Side-chain swaps in a minibinder against an actinomycete transcriptional activator

The target was a transcriptional activator from Actinomycetes, possibly a single domain of it.

Target sequence: MLDGTEAVKRASQFELPADTPRERVGHHWIDLARGQLYHGDRRQALVALQKARRIAPSQTRYHPMVHETIRVLVHHEHRRSDTLSGFARWIGLKL

Starting binder sequence: PSPAEKARLEKSIEQLRELLRSLLRAIRETRERGGDPDLLRELQEAYQTARNAAIVTQSLKLGSFPRGLAAAKRIFDEVEREDRAQ

The two are predicted to dock like this:
């Protein structure tokens, strides 16, 4: 049984088995990010995109839905996190 | 997915189920202590992260996002019901 601090760490560090097809995993994280944005959970949308970037960087970097999602996140944030700004720069979005 | 891939995804789902249980317990215990609102927010965000991981994992196991979402929701209902009974 995990204490709360360890459980938080494990949630942030969760990874699927290494033999899972990377582009399939990445695609599901991109779909999830869009759903999270639609429901207004901007933090979880970015978390999902970070997971997609880690697993399938080429697929994620050039994916039209990723660009749209990041563009929307940038428009809604009064103060952009370093993470959001770095992601936007990585996909080539001018801030 | 192959039977071996499904078995590994099933192990991941069981790990996520236990993680969801641990996070719900931590949220409940933090509320009972009159807890730090920053800690409570962190735990709730982690719970959402783990839920989303369960949706993706179930979708990969079942080969279908709608079916994976439904299967994950059954896990959420189960662990949340168990926690309310505590």

All structures and binding effects described here, however believable, were computed and not measured.

1. The swap L19W reduced predicted binding relative to the starting design, which remained the template, the best design so far. L19, in the binder's first helix, had rested against the target's A7, R10 and A11. Tryptophan kept R10 and A11 but traded A7 for F14, and the binder's E45 lost its hydrogen bonds to target Q44. The broad ring probably fitted this helical surface less well than leucine.

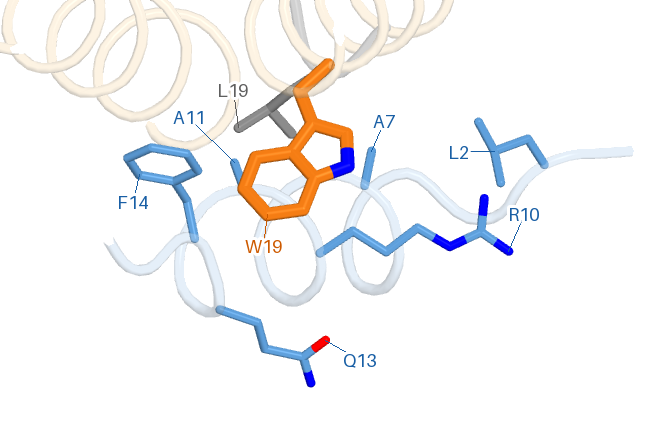
L19W near target A7, R10, A11 and F14, with the old side chain gray, the new one orange and target residues blue. Here and below, any dashes link polar atoms that lie close in one sampled model; the text goes by what most predictions agree on, which may be fewer bonds.

2. With E45D, in the second helix, predicted binding was unchanged. Glutamate had touched target R43 and hydrogen-bonded to Q44. The shorter aspartate formed a salt bridge with R43 and kept the backbone hydrogen bond to Q44, but lost the other bond to that residue. Gain and loss may have cancelled, and the swap was not kept.

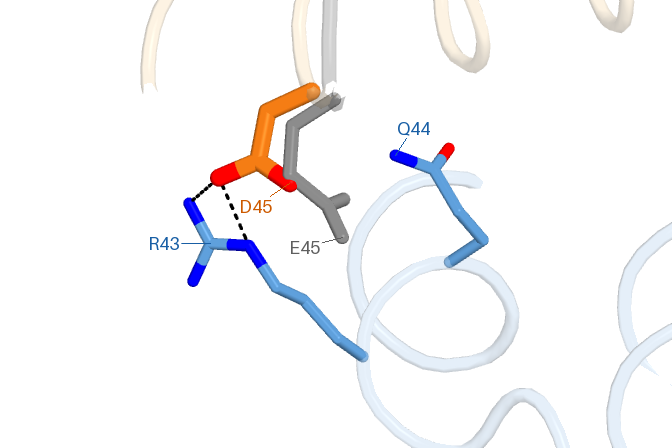
E45D beside target R43 and Q44.

3. Predicted affinity decreased sharply with L19K. Lysine hydrogen-bonded to the backbone of target R10 and lay against A11 and F14, leaving A7, while the binder's E45 and T49 each lost a hydrogen bond to Q44. A charged group is costly to bury, and one new bond presumably could not repay the loss of leucine's nonpolar fit.

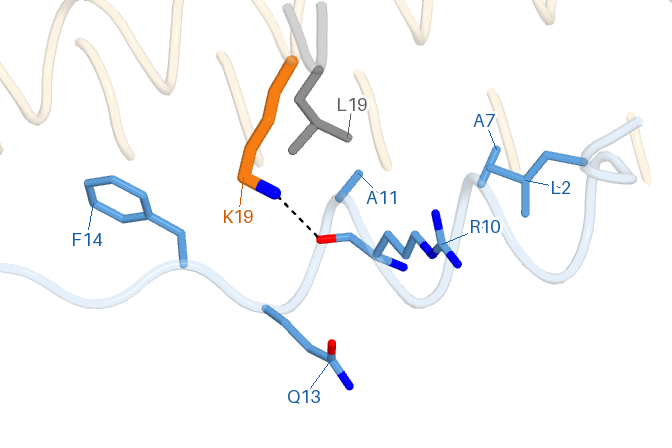
L19K with target A7, R10, A11 and F14.

4. The R25W variant performed about as well as the template in silico and was set aside. In the first helix, arginine had touched target M1 and hydrogen-bonded to the backbone of L2. Tryptophan retained only the M1 contact, suggesting that the bond to this terminal loop contributed little.

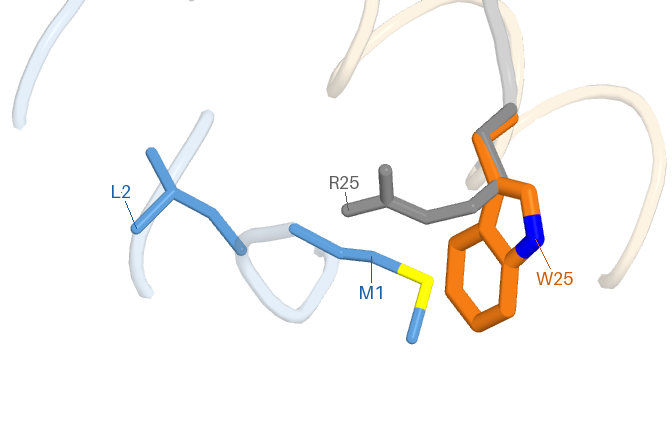
R25W next to target M1 and L2.

5. Combining L23I and E45V left predicted binding essentially unchanged. L23, in the first helix, had leaned on target A7 and V8, whereas isoleucine only grazed A7 and A11. Valine at 45 gave up glutamate's contacts with R43 and Q44. The binder's L39 and N52 gained contacts with target G4 and W29, respectively, which may have compensated. Neither swap was retained.

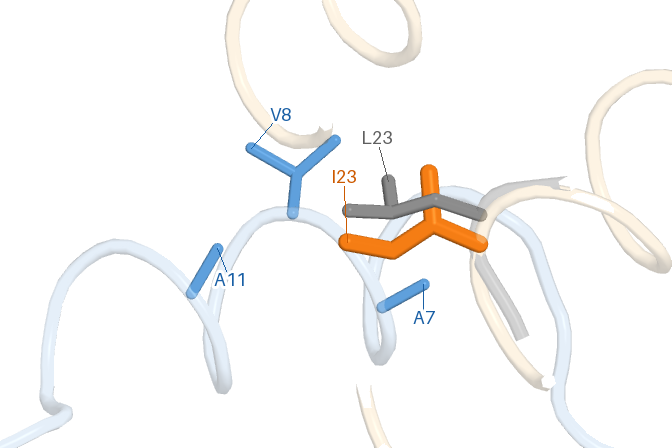
L23I facing target A7, V8 and A11.

6. A variant carrying L16V and Q48N greatly underperformed the template in silico. The binder's L16, in the first helix, had met target F14, and its Q48, in the second, had met Q44. Both swaps shortened a contacting side chain, but the complex could no longer be modelled reliably, and the loss could not be assigned to either one.

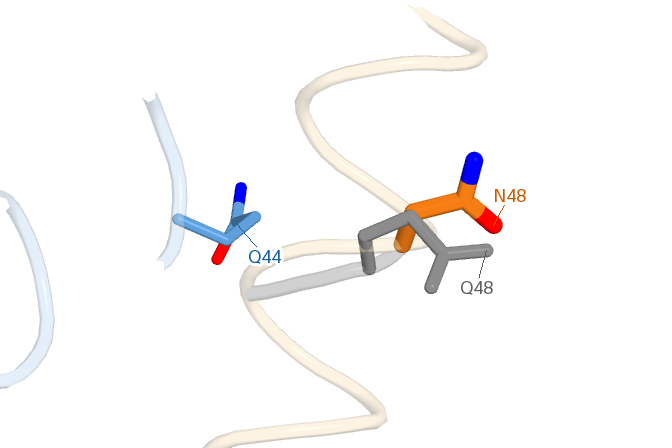
Q48N near target Q44, with the variant laid onto the earlier design's pose.

7. L16A alone caused a large decrease in predicted affinity. Again no dependable binding arrangement emerged, so the new contacts were unknown. Alanine lacks the branched hydrocarbon that leucine had placed against the ring of target F14. Leucine's size and shape probably mattered for that contact, for the binder's own fold, or for both.

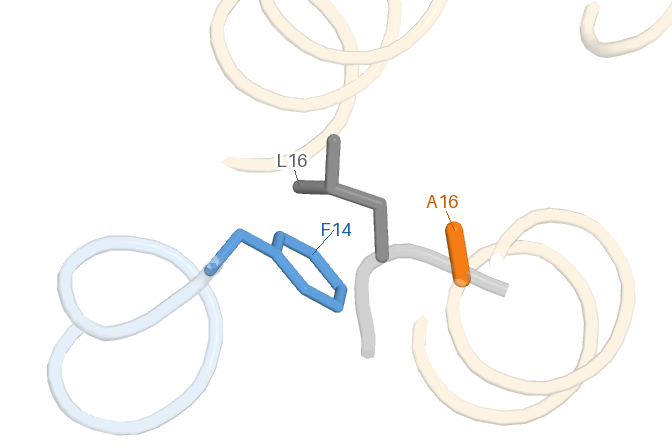
L16A opposite target F14.

8. Predicted binding was greatly reduced by L16F together with E45D. The binder's placement was too uncertain to show what became of its contacts with target F14, R43 and Q44. Since E45D alone had been neutral, L16F was the likelier cause. With smaller and larger side chains both faring poorly, position 16 appeared to need a particular shape as well as nonpolar character.

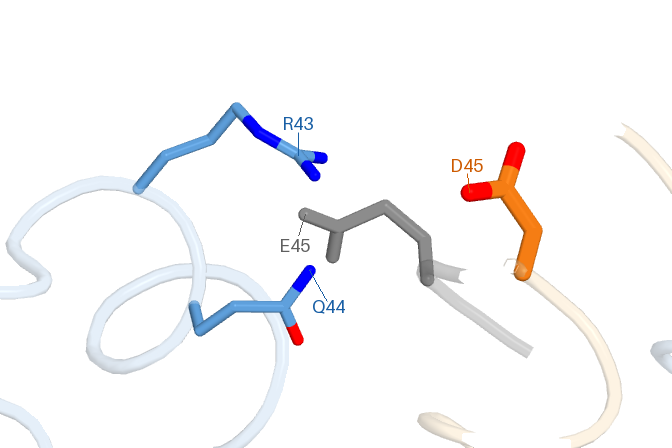
E45D with target R43 and Q44.

9. The paired swaps L19A and F65A decreased predicted affinity steeply. L19 had covered target A7, R10 and A11, while F65, in the third helix, had covered H28 and L32. Neither alanine maintained contact with the target, and the binder's E42 lost V8. Removing nonpolar surface at two separate sites plausibly explained the result, although their shares could not be separated.

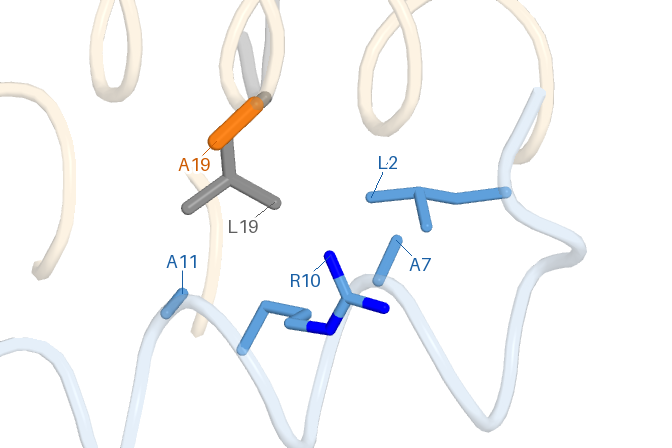
L19A near target A7, R10 and A11.

10. With Q48T and L60F, the variant fell far below the template in silico. The binder's Q48 had touched target Q44, and L60, in the second helix, had nestled among target L16, T20, R24, V25 and H28. No trustworthy model of the complex resulted. A rigid phenyl ring might have overfilled that enclosed site, but the shorter, branched threonine could also have been responsible.

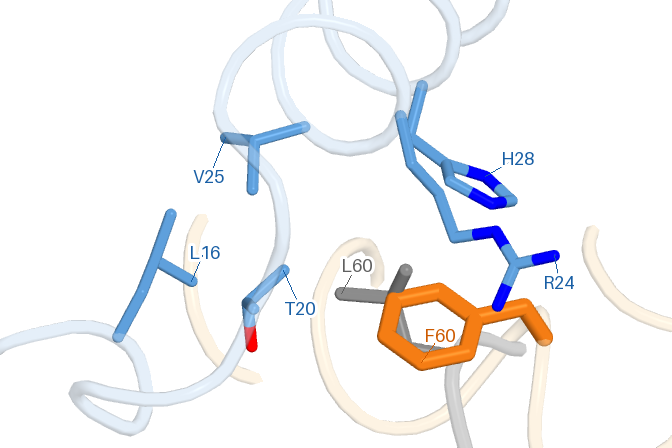
L60F among target L16, T20, R24, V25 and H28.

11. The charge reversal E42K made no appreciable difference to predicted binding and was not adopted. Glutamate, in the second helix, had lain against target V8, which lysine only brushed. The binder's E45 also lost its R43 contact and its backbone bond to Q44. Because valine offers no charged partner, the sign at position 42 probably mattered little.

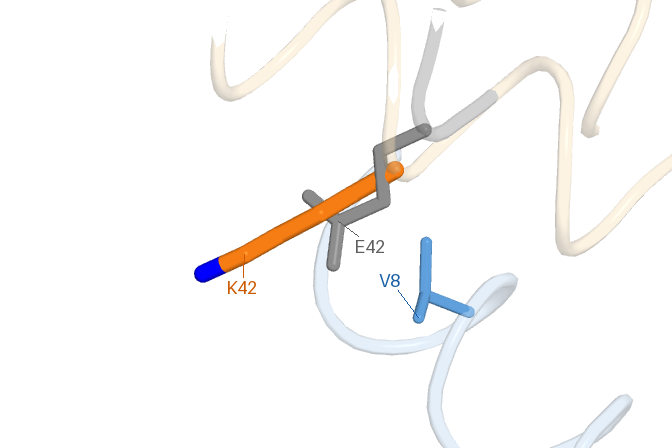
E42K beside target V8.

12. Predicted affinity held steady with R25M, so the template kept arginine. Like tryptophan before it, methionine preserved the contact with target M1 and gave up the hydrogen bond to the L2 backbone. Quite different long or bulky side chains thus seemed able to serve here.

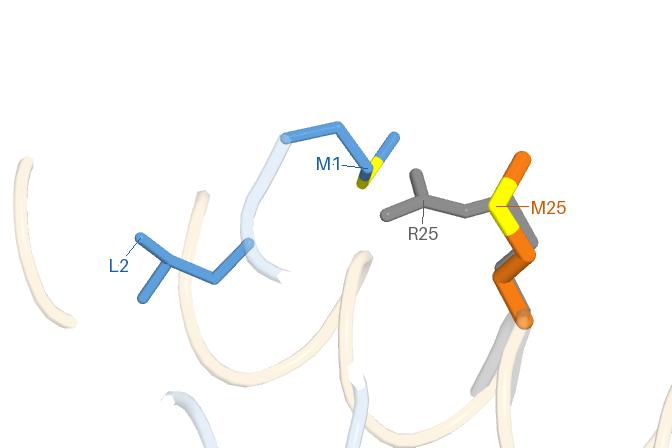
R25M alongside target M1 and L2.

13. A46I greatly reduced predicted binding. Alanine, in the second helix, had sat against target V8. Isoleucine still touched V8, but the binder's L23 and E42 both lost it, and E45 lost R43. Similar losses had been tolerated in other variants, so they did not fully explain the decline. The larger side chain may have crowded a spot where the helices approached closely.

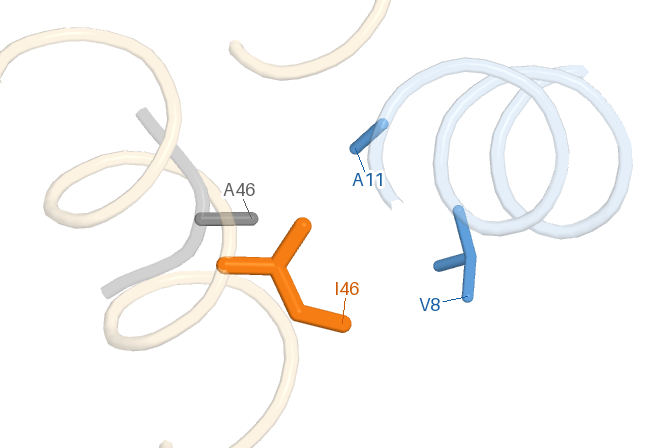
A46I near target V8 and A11.

14. Introducing E5I with A46F produced a large drop in predicted affinity. In the first helix, isoleucine removed a negative charge near target D19 and made only faint contact there. Phenylalanine at 46 reached target A11 and S12 as well as V8, yet the binder's L23 lost V8 and its R8 lay less closely against D19. Crowding at 46 would agree with the A46I result, although E5I was not tested alone.

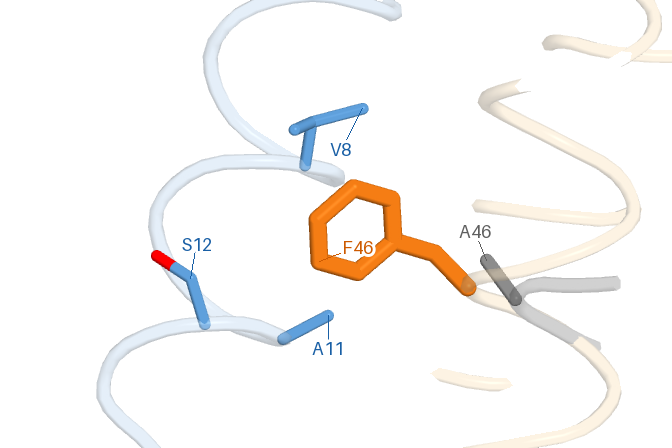
A46F with target V8, A11 and S12.

15. The swap N52Q improved predicted binding. Asparagine, in the second helix, had touched target L32 and hydrogen-bonded to Q36 and Q44. Glutamine, longer by one methylene, kept these interactions, fitted against W29, Q36 and Q44, and added a hydrogen bond to the Q44 backbone. The binder's E45 and T49 lost their bonds to Q44, but the extra reach apparently outweighed this by satisfying both polar and nonpolar neighbours. This variant became the template.

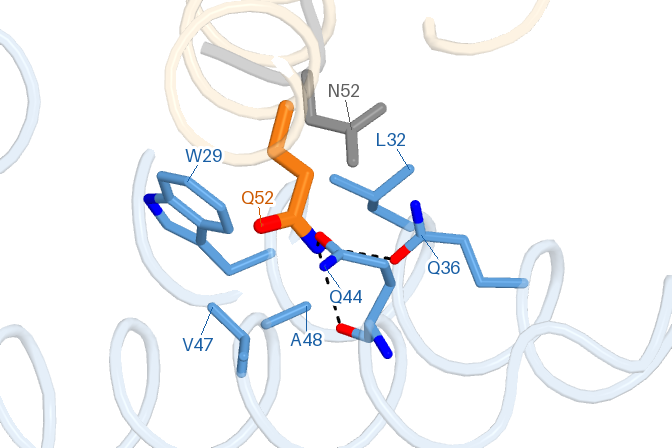
N52Q among target W29, L32, Q36 and Q44.

16. Adding E5K and L39Y to the new template increased predicted affinity. The binder's E5 had only skimmed target D19, P21 and R24, whereas lysine settled against D19, offering a complementary charge. L39, in the second helix, had made no lasting target contact, but tyrosine lay over G4 and hydrogen-bonded to the T5 backbone. Glycine's lack of a side chain may have left room for the ring. The binder's R21 also gained target M1, and S22 gained L2 with a hydrogen bond to its backbone, while L43 lost V8. Both swaps were kept, although neither could be credited separately.

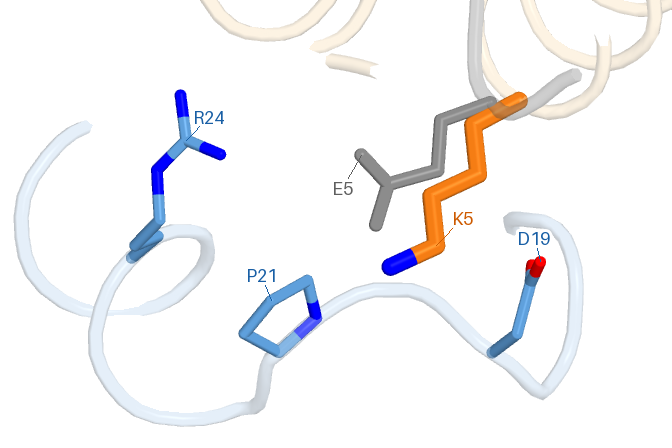
E5K near target D19, P21 and R24.

The best design overall carried E5K, L39Y and N52Q. It far outperformed the starting design in silico, and its interface was predicted with confidence.

Final binder sequence: PSPAKKARLEKSIEQLRELLRSLLRAIRETRERGGDPDYLRELQEAYQTARQAAIVTQSLKLGSFPRGLAAAKRIFDEVEREDRAQ

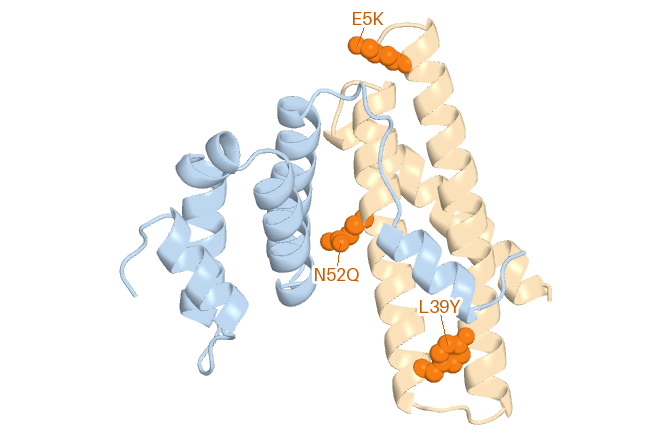
The whole final complex, with the target pale blue, the binder pale orange and side chains that differ from the start as orange spheres.

Against this target, the predictions favored closely fitted nonpolar side chains: leucine at binder position 16 against target F14, leucine at 19 across A7, R10 and A11, and a small alanine at 46 against V8. The binder's L60, enclosed by target L16, T20, R24, V25 and H28, and its F65, beside L32, also seemed worth preserving, though each was changed only as part of a pair.

Around that core, the predictions favored glutamine at 52, long enough to reach target W29 while hydrogen-bonding to Q36 and Q44. They also favored the combination of lysine at 5, near the acidic target D19, and tyrosine at 39, by G4 and T5. Binder positions 25, 42 and 45 tolerated the replacements tried, as did 23 in one paired swap. The changes to avoid were resizing L16, placing a charge or a bulky ring at 19, trimming L19 and F65 together, and enlarging A46.